# Reshaping a minibinder against adenosylmethionine decarboxylase

The target is adenosylmethionine decarboxylase from Hyphomicrobiales, possibly a single domain of it.

Target sequence: MNNARFLTDSRRIIKALRQASKDAHANLLAVHHHIFTPDGGVTAFALLAESHISIHTWPESSYAALDIFMCGACDPLACLPALTSALLPSRLVITRVMRGIASCEALALASD

Starting minibinder: QIEIQINYSFFKPYLDGKDESFYKEFKELGDDKVTAKFYYDENNILTYEFDIKENGWKAFLEILKKELQ

Predicted starting complex, target first:
């Protein structure tokens, strides 16, 4: 199977964004995409109520970068099955970055 | 072959404790299907790495869906 064709398949990518949002129990507000010349790389962005998911593909390098930002009760790891099924990577690297932990705790304590 | 790097972050604290369970069953599949690593990278950022063989994809996805529900 030629999996590189999935990196230029914007409809498949958008479908995966919608399903990932659903799987994470996120409130999907909008999905936008753009297809770049000459290699057909796709940038797609799912706007969620307090969150987002972005995908950037580089078919010429057989590479995709995904950013999953979730707040509240949403589970960002729940996005992975739909997104990995859409792209079928041979190598998957997941980096967890905690943002605003001190700020979130201060905001929660101070949010009156 | 397709290499995907997924970065994720959240604004509010996320529940810990899923890190160990998240990757434990992947390691039990054996390296002939999926090689799984869990570590802090050179910038001290928590990183999961999966090298997924063609014959390991079905099992990988089944575990992934199970562990993240």

Every structure and binding outcome here is a computational prediction, and none has been measured.

## The binder's first and third strands

Round 1 makes Glu49→Ala in the binder's third strand, and the design ranks about level with the start. Neither version settles convincingly on the target, so we learn little about this charge. The starting design remains our template, the best so far.

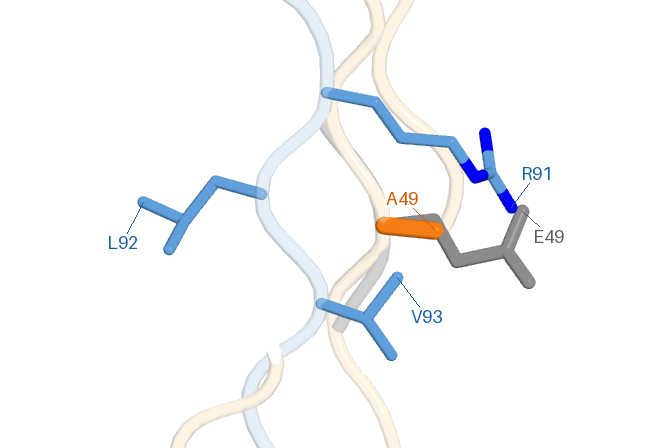
Glu49→Ala near target Arg91, Leu92 and Val93, with the old side chain gray, the new one orange and target residues blue. Each close-up shows one of several predicted models, with close polar atoms joined by dashes; the text goes by what most predictions agree on, which may be fewer bonds.

Next door, round 2 tries Phe50→Met, and predicted affinity is essentially unchanged. With either the ring or the flexible chain, the binder has no reliable placement.

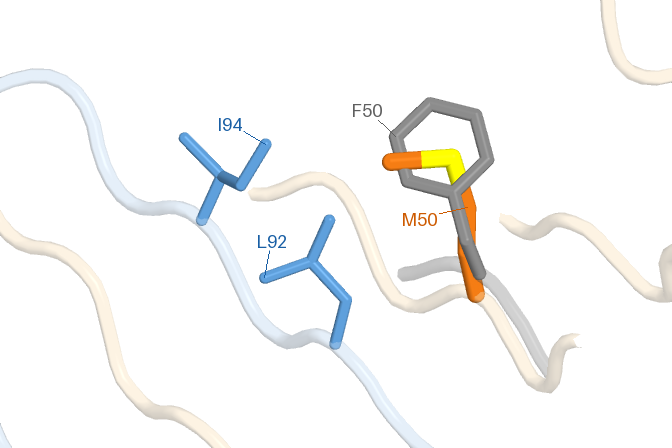
Phe50→Met near target Leu92 and Ile94.

Round 3 brings Ile2→Val + Phe11→Gln and ranks about the same. Shortening a first-strand side chain and making the following loop more polar still leaves no contacts we can trust.

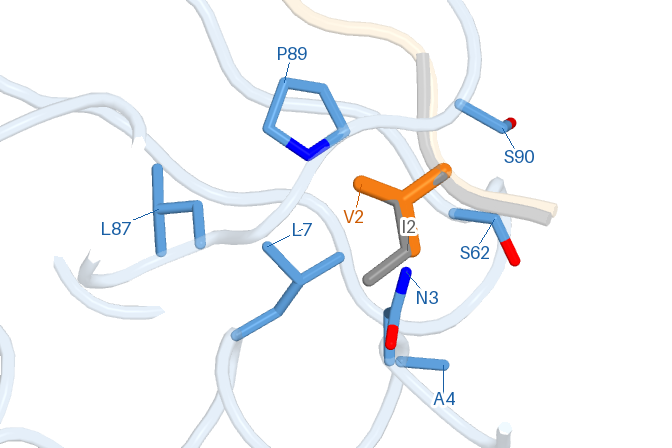
Ile2→Val near target Asn3, Ala4, Leu7 and Pro89.

With Ile4→Leu + Phe11→Asp in round 4, predicted affinity rises, and we have a new template with a credible pose. The binder's Leu4 nestles among target Ala64, Leu66, Leu87, Pro89 and Leu92, while its backbone hydrogen-bonds to target Arg91 and Val93. The binder's Asp11 only grazes the target around Cys71. Leucine branches farther from the backbone than isoleucine and may fit this hydrophobic pocket better, but either mutation could be responsible.

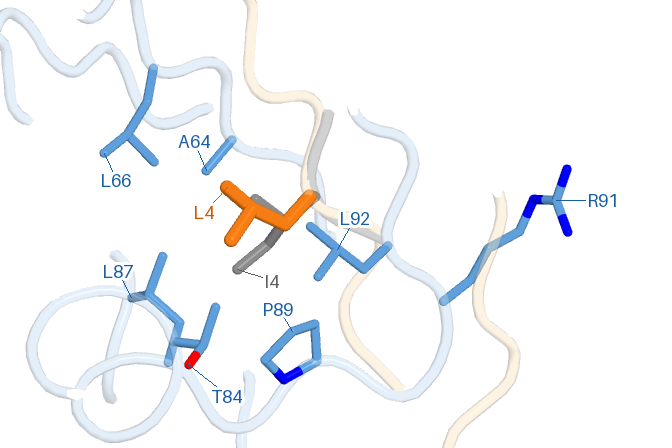
Ile4→Leu among target Ala64, Leu66, Leu87, Pro89 and Leu92.

Round 5, Gln1→Asn + Leu4→Trp, ranks lower. The pose becomes uncertain again, taking with it the Leu4 contacts and the touch of binder Gln1 on target Ser90. Tryptophan is plausibly too big for the pocket, though it is not tested alone.

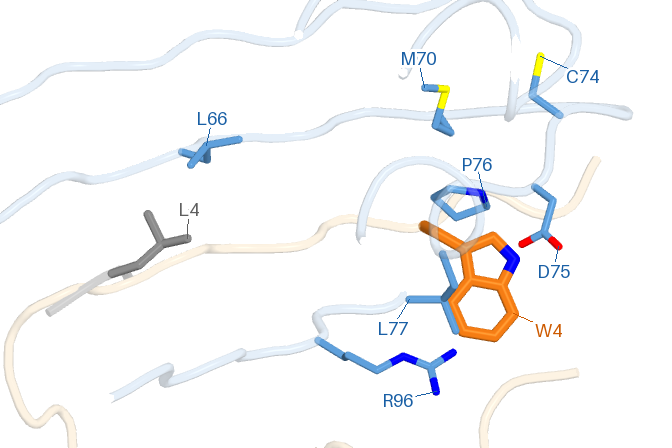
Leu4→Trp, with the variant overlaid on the earlier pose and target Leu66, Met70, Pro76 and Leu77 drawn.

## The second helix and the strands beside it

In round 6, Glu67→Tyr is predicted to be helpful and joins the template. This position in the binder's second helix had no steady partner, and now its ring rests on target Leu77. Binder Tyr14 and Leu15 also reach that leucine, while binder Tyr8 leaves it and binder Ile6 leaves target Leu80. Covering a hydrophobic side chain may explain the gain, although the rearrangement could matter too.

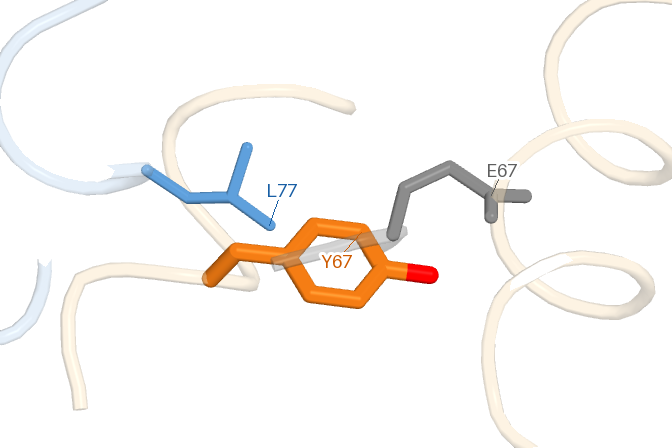
Glu67→Tyr beside target Leu77, with the old binder overlaid on the new pose.

Asp51→Glu + Leu61→Phe, in round 7, is predicted to be harmless, with no gain to keep. The longer acid in the third strand preserves the salt bridge to target Arg91. On the helix, phenylalanine leans against target Pro81, which leucine only brushed. Both sites seem to have room to spare.

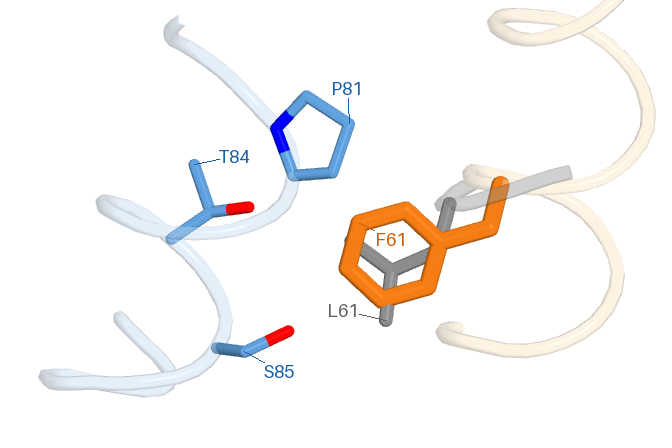
Leu61→Phe near target Pro81, Thr84 and Ser85.

Round 8 makes Ile6→Ser, and predicted affinity falls sharply. From the binder's first strand, Ile6 lay against target Leu66, Ile68, Leu92 and Ile94, with backbone hydrogen bonds to target Val93 and Thr95. With serine, no dependable pose remains. A small polar group presumably leaves this hydrophobic site unfilled, and as a lone mutation it is strong evidence that the position matters.

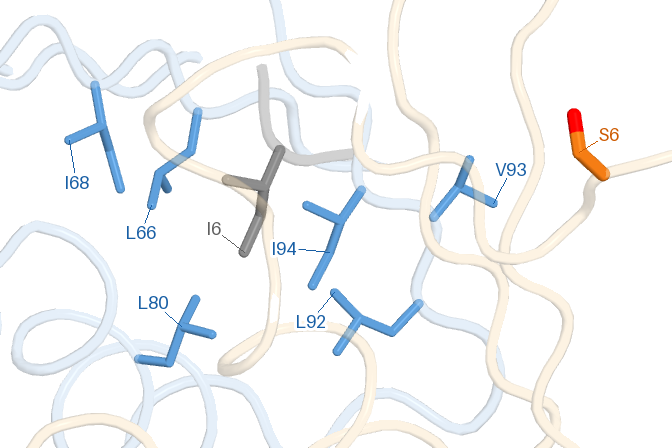
Ile6→Ser among target Leu66, Ile68, Leu80 and Leu92, with the variant overlaid on the earlier pose.

Back on the second helix, round 9's Trp57→Ile ranks higher and becomes the template. Tryptophan touched target Leu88 and Pro89, whereas isoleucine keeps only Leu88. Elsewhere, binder Ile6 regains target Leu80 and binder Tyr8 regains target Leu77, though Tyr8 gives up other contacts. Perhaps the smaller side chain lets the binder seat itself better, since the local contacts alone don't explain the improvement.

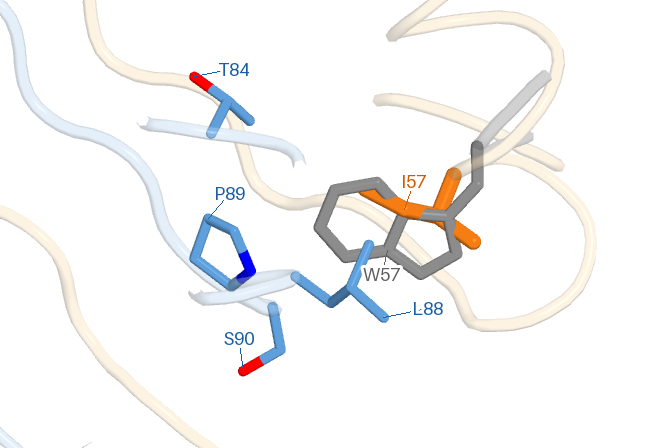
Trp57→Ile near target Leu88 and Pro89.

## The sheet and its charged contacts

Round 10 trims the first strand with Tyr8→Ala, and predicted affinity holds steady. The ring touched target Ile68, Pro76, Leu77, Ile94 and Arg96. Alanine reaches only Pro76 but keeps the backbone hydrogen bonds to target Thr95 and Val97, and binder Tyr48 now meets target Arg96. Apparently the ring is dispensable when the strand stays paired. The template keeps Tyr8 for now.

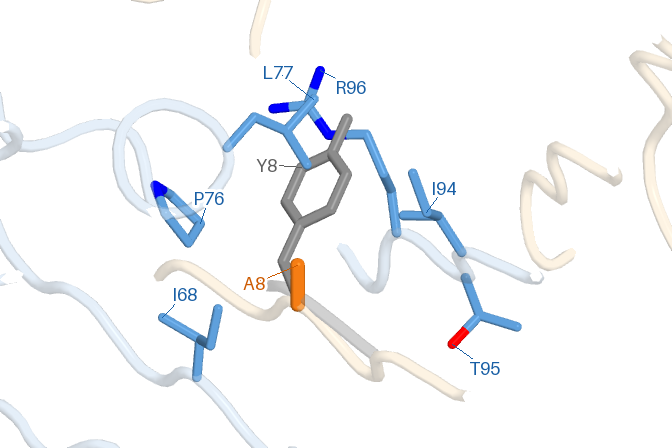
Tyr8→Ala near target Ile68, Pro76, Leu77, Ile94 and Arg96.

Round 11 combines Glu3→Leu + Glu49→Val + Leu64→Tyr + Leu68→Ile and is predicted to be harmful. Both binder glutamates lose their salt bridges to target Arg91. On the helix, Tyr64 leaves target Pro81 and Thr84 and hydrogen-bonds to the backbone of target Leu77, while binder Ile68 keeps target Pro81 but loses Asp23. The whole pose shifts. Lost charge pairing and a crowded helix face are both reasonable suspects.

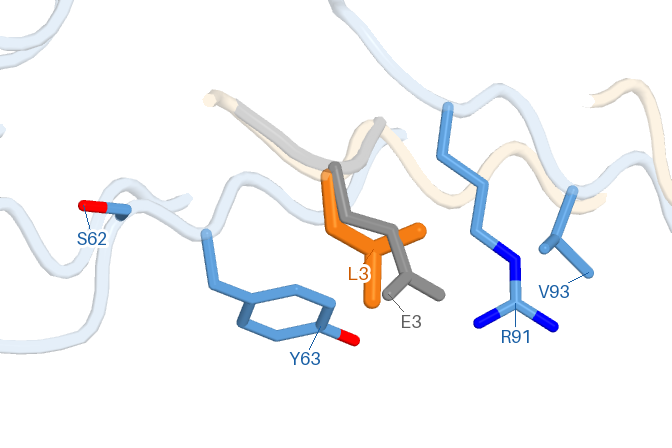
Glu3→Leu near target Ser62, Tyr63, Arg91 and Val93.

For Glu3→Asn + Lys65→Ile, round 12 returns about the same rank, so the template stands. Binder Asn3 loses the salt bridge but still lies against target Tyr63 and Arg91, with its backbone bonded to target Ser62 and Ala64. Binder position 65 only skims target Pro81 either way. Losing this one salt bridge therefore seems an unlikely explanation for the previous round on its own.

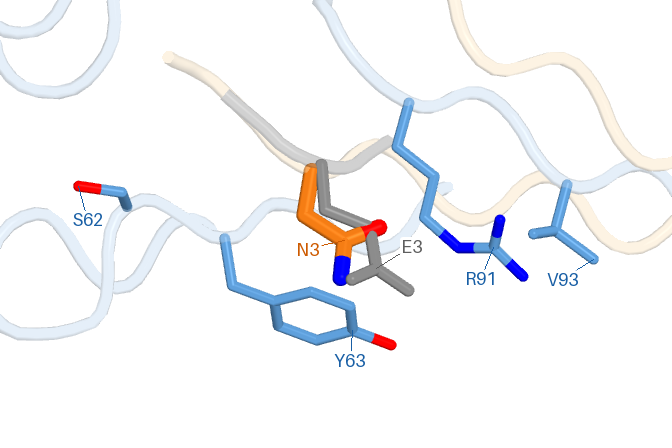
Glu3→Asn beside target Tyr63 and Arg91.

## The loop and the first helix

Predicted affinity falls with round 13's Asp11→Phe + Asn44→Gly. In the template, binder Asp11 touches target Cys71 and makes a backbone hydrogen bond to target Met70. Phenylalanine only hovers there, and binder Leu4 loses target Leu66. Binder position 44 has no steady target contact in either form. The loop may prefer a small polar residue, or glycine may loosen the third strand.

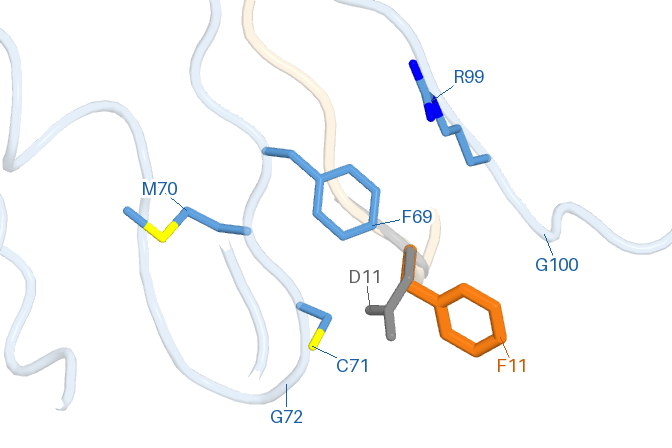
Asp11→Phe near target Met70, Cys71, Gly72 and Arg99.

Round 14 introduces Tyr8→Ala + Phe10→Ser + Asp16→Glu + Gly17→Glu. It ranks higher, and all four enter the template. Binder Ser10 still touches target Pro76 and adds backbone hydrogen bonds to target Val97 and Arg99, while binder Lys12 reaches target Gly72. The new glutamates, in the first helix, have no lasting target partners. Binder Tyr67 leaves target Leu77, so that contact appears optional.

Ala8 alone made no difference, so the gain seems to need at least one of its companions. Less bulk may let the strand pair farther along, and replacing glycine may steady the helix.

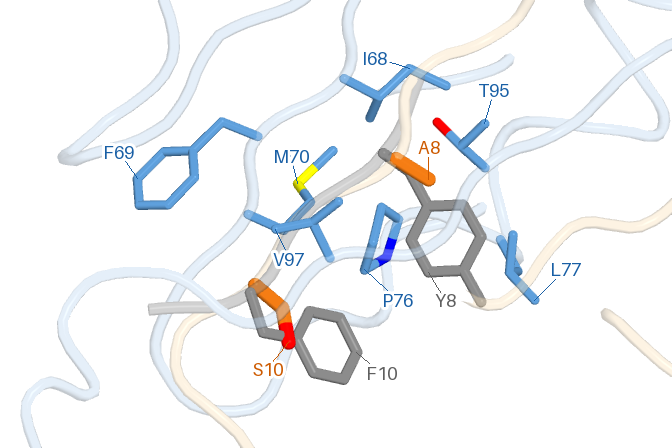
Tyr8→Ala + Phe10→Ser near target Ile68, Met70, Pro76 and Val97.

Round 15, Asp19→Glu, is predicted to be harmless and is not kept. This first-helix position lost its salt bridge to target Arg96 in the previous round, and the longer acid doesn't restore it.

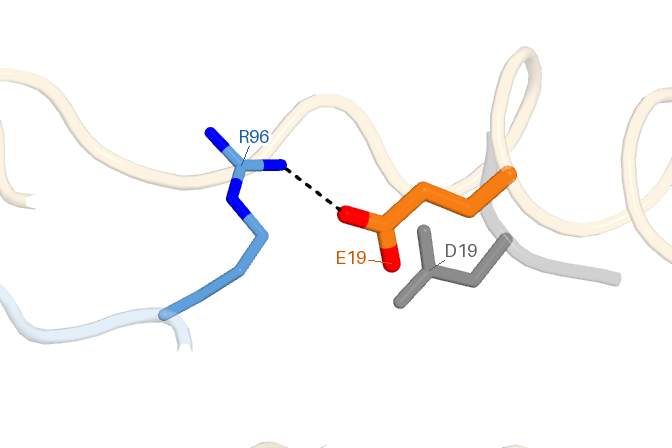
Asp19→Glu with target Arg96.

## Side chains along the first strand

Glu3→Val + Ile6→Trp + Thr47→Ala + Leu68→Tyr ranks lower in round 16. Binder Trp6 keeps its backbone bonds and extends to target Cys79 and Leu83, but loses target Leu92. Binder Tyr68 adds target Ala78, Val3 gives up the bridge to target Arg91, and Ala47 stays peripheral. Meanwhile, binder Asn7 loses its hydrogen bond to target Thr95, and binder Glu16 approaches the like-charged target Asp75. The larger rings may strain the fit, though we cannot single out a cause.

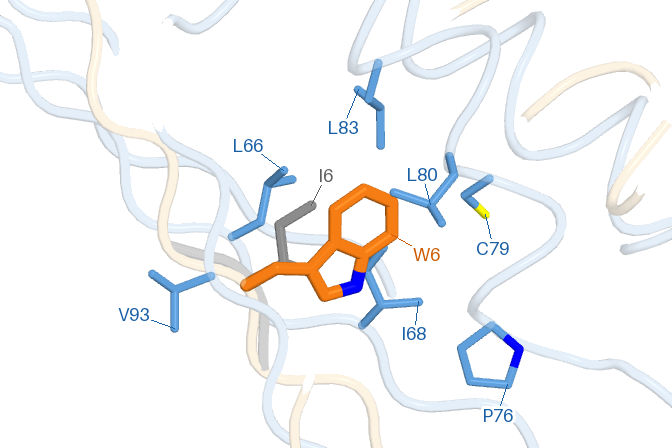
Ile6→Trp among target Leu66, Ile68, Cys79, Leu80 and Leu83.

Round 17 tests Ala8→Glu, and predicted affinity falls. Glutamate recovers the contacts tyrosine once had, including target Ile68, Leu77 and Ile94, and adds a salt bridge to target Arg96. Since both tyrosine and alanine are tolerated here, size is an unlikely culprit. More probably, taking a charge out of water and placing it among hydrophobic residues costs more than the bridge repays.

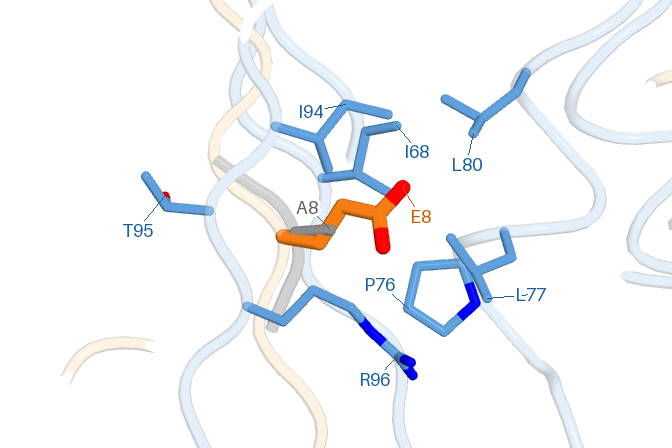
Ala8→Glu near target Ile68, Leu77, Ile94 and Arg96.

In round 18, Leu4→Tyr + Gln5→Ser + Ser9→Asp + Tyr14→Phe ranks far lower. The binder's first strand slips by two residues. Its Tyr4 takes over the backbone bonds to target Val93 and Thr95 that belonged to binder Ile6, and its Ser5 pairs with target Leu66 and Ile68. Binder Asp9 loses the backbone bonds to target Ile68 and Met70, while binder Phe14 stays on target Arg96. An oversized residue at position 4 could drive the slip, echoing round 5, but again it has company.

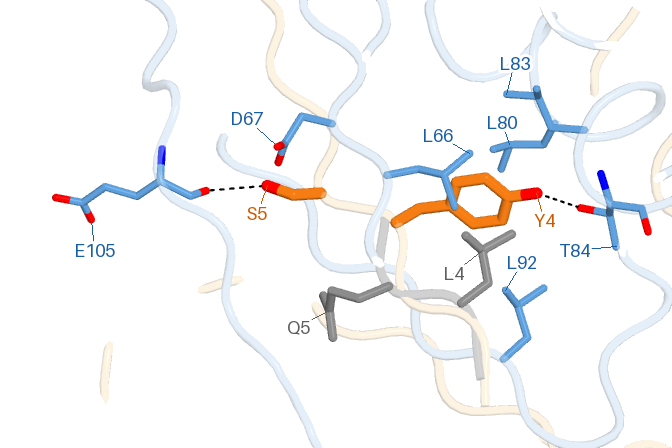
Leu4→Tyr + Gln5→Ser near target Leu66, Leu80, Thr84 and Leu92, with the old binder overlaid on the new pose.

## What this target wants from a binder

The best design is the template from round 14, which ranks far higher than the start and has a confidently predicted interface. It carries Ile4→Leu + Tyr8→Ala + Phe10→Ser + Phe11→Asp + Asp16→Glu + Gly17→Glu + Trp57→Ile + Glu67→Tyr.

Final sequence: QIELQINASSDKPYLEEKDESFYKEFKELGDDKVTAKFYYDENNILTYEFDIKENGIKAFLEILKKYLQ

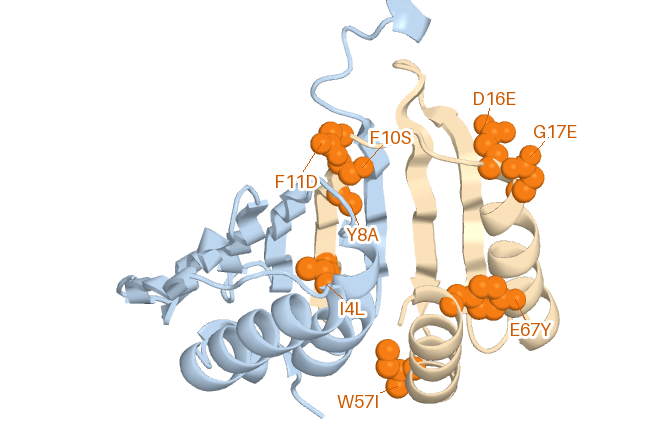
The final complex, with the target pale blue, the binder pale orange and side chains that differ from the start as orange spheres.

The predictions favor a binder that completes the target's sheet. Binder residues 2 to 10 run between two target stretches, Ser62 to Met70 and Ser90 to Arg99, hydrogen-bonding to both backbones. The binder's third strand pairs along the other side of target Ser90 to Arg96.

At the core, they favor medium-sized aliphatic side chains, with leucine at binder position 4 and isoleucine at 6. Farther along, small residues suit positions 8 and 10, and aspartate suits 11, though the evidence for 10 and 11 comes from combined mutations.

On the second helix, the favored design lays hydrophobic Phe60, Leu61, Leu64 and Leu68 along the target helix from Leu77 to Ser85. Isoleucine ranks above tryptophan at binder position 57, and tyrosine above glutamate at 67. Binder Glu3, Glu49 and Asp51 pair with target Arg91, although the first of these seems expendable.

The predictions argue against serine at binder position 6, glutamate at 8 and, less certainly, large rings at 4, 6 or 11. Above all, they favor a strand kept in register with its hydrophobic sites comfortably filled, which extra contacts alone do not guarantee.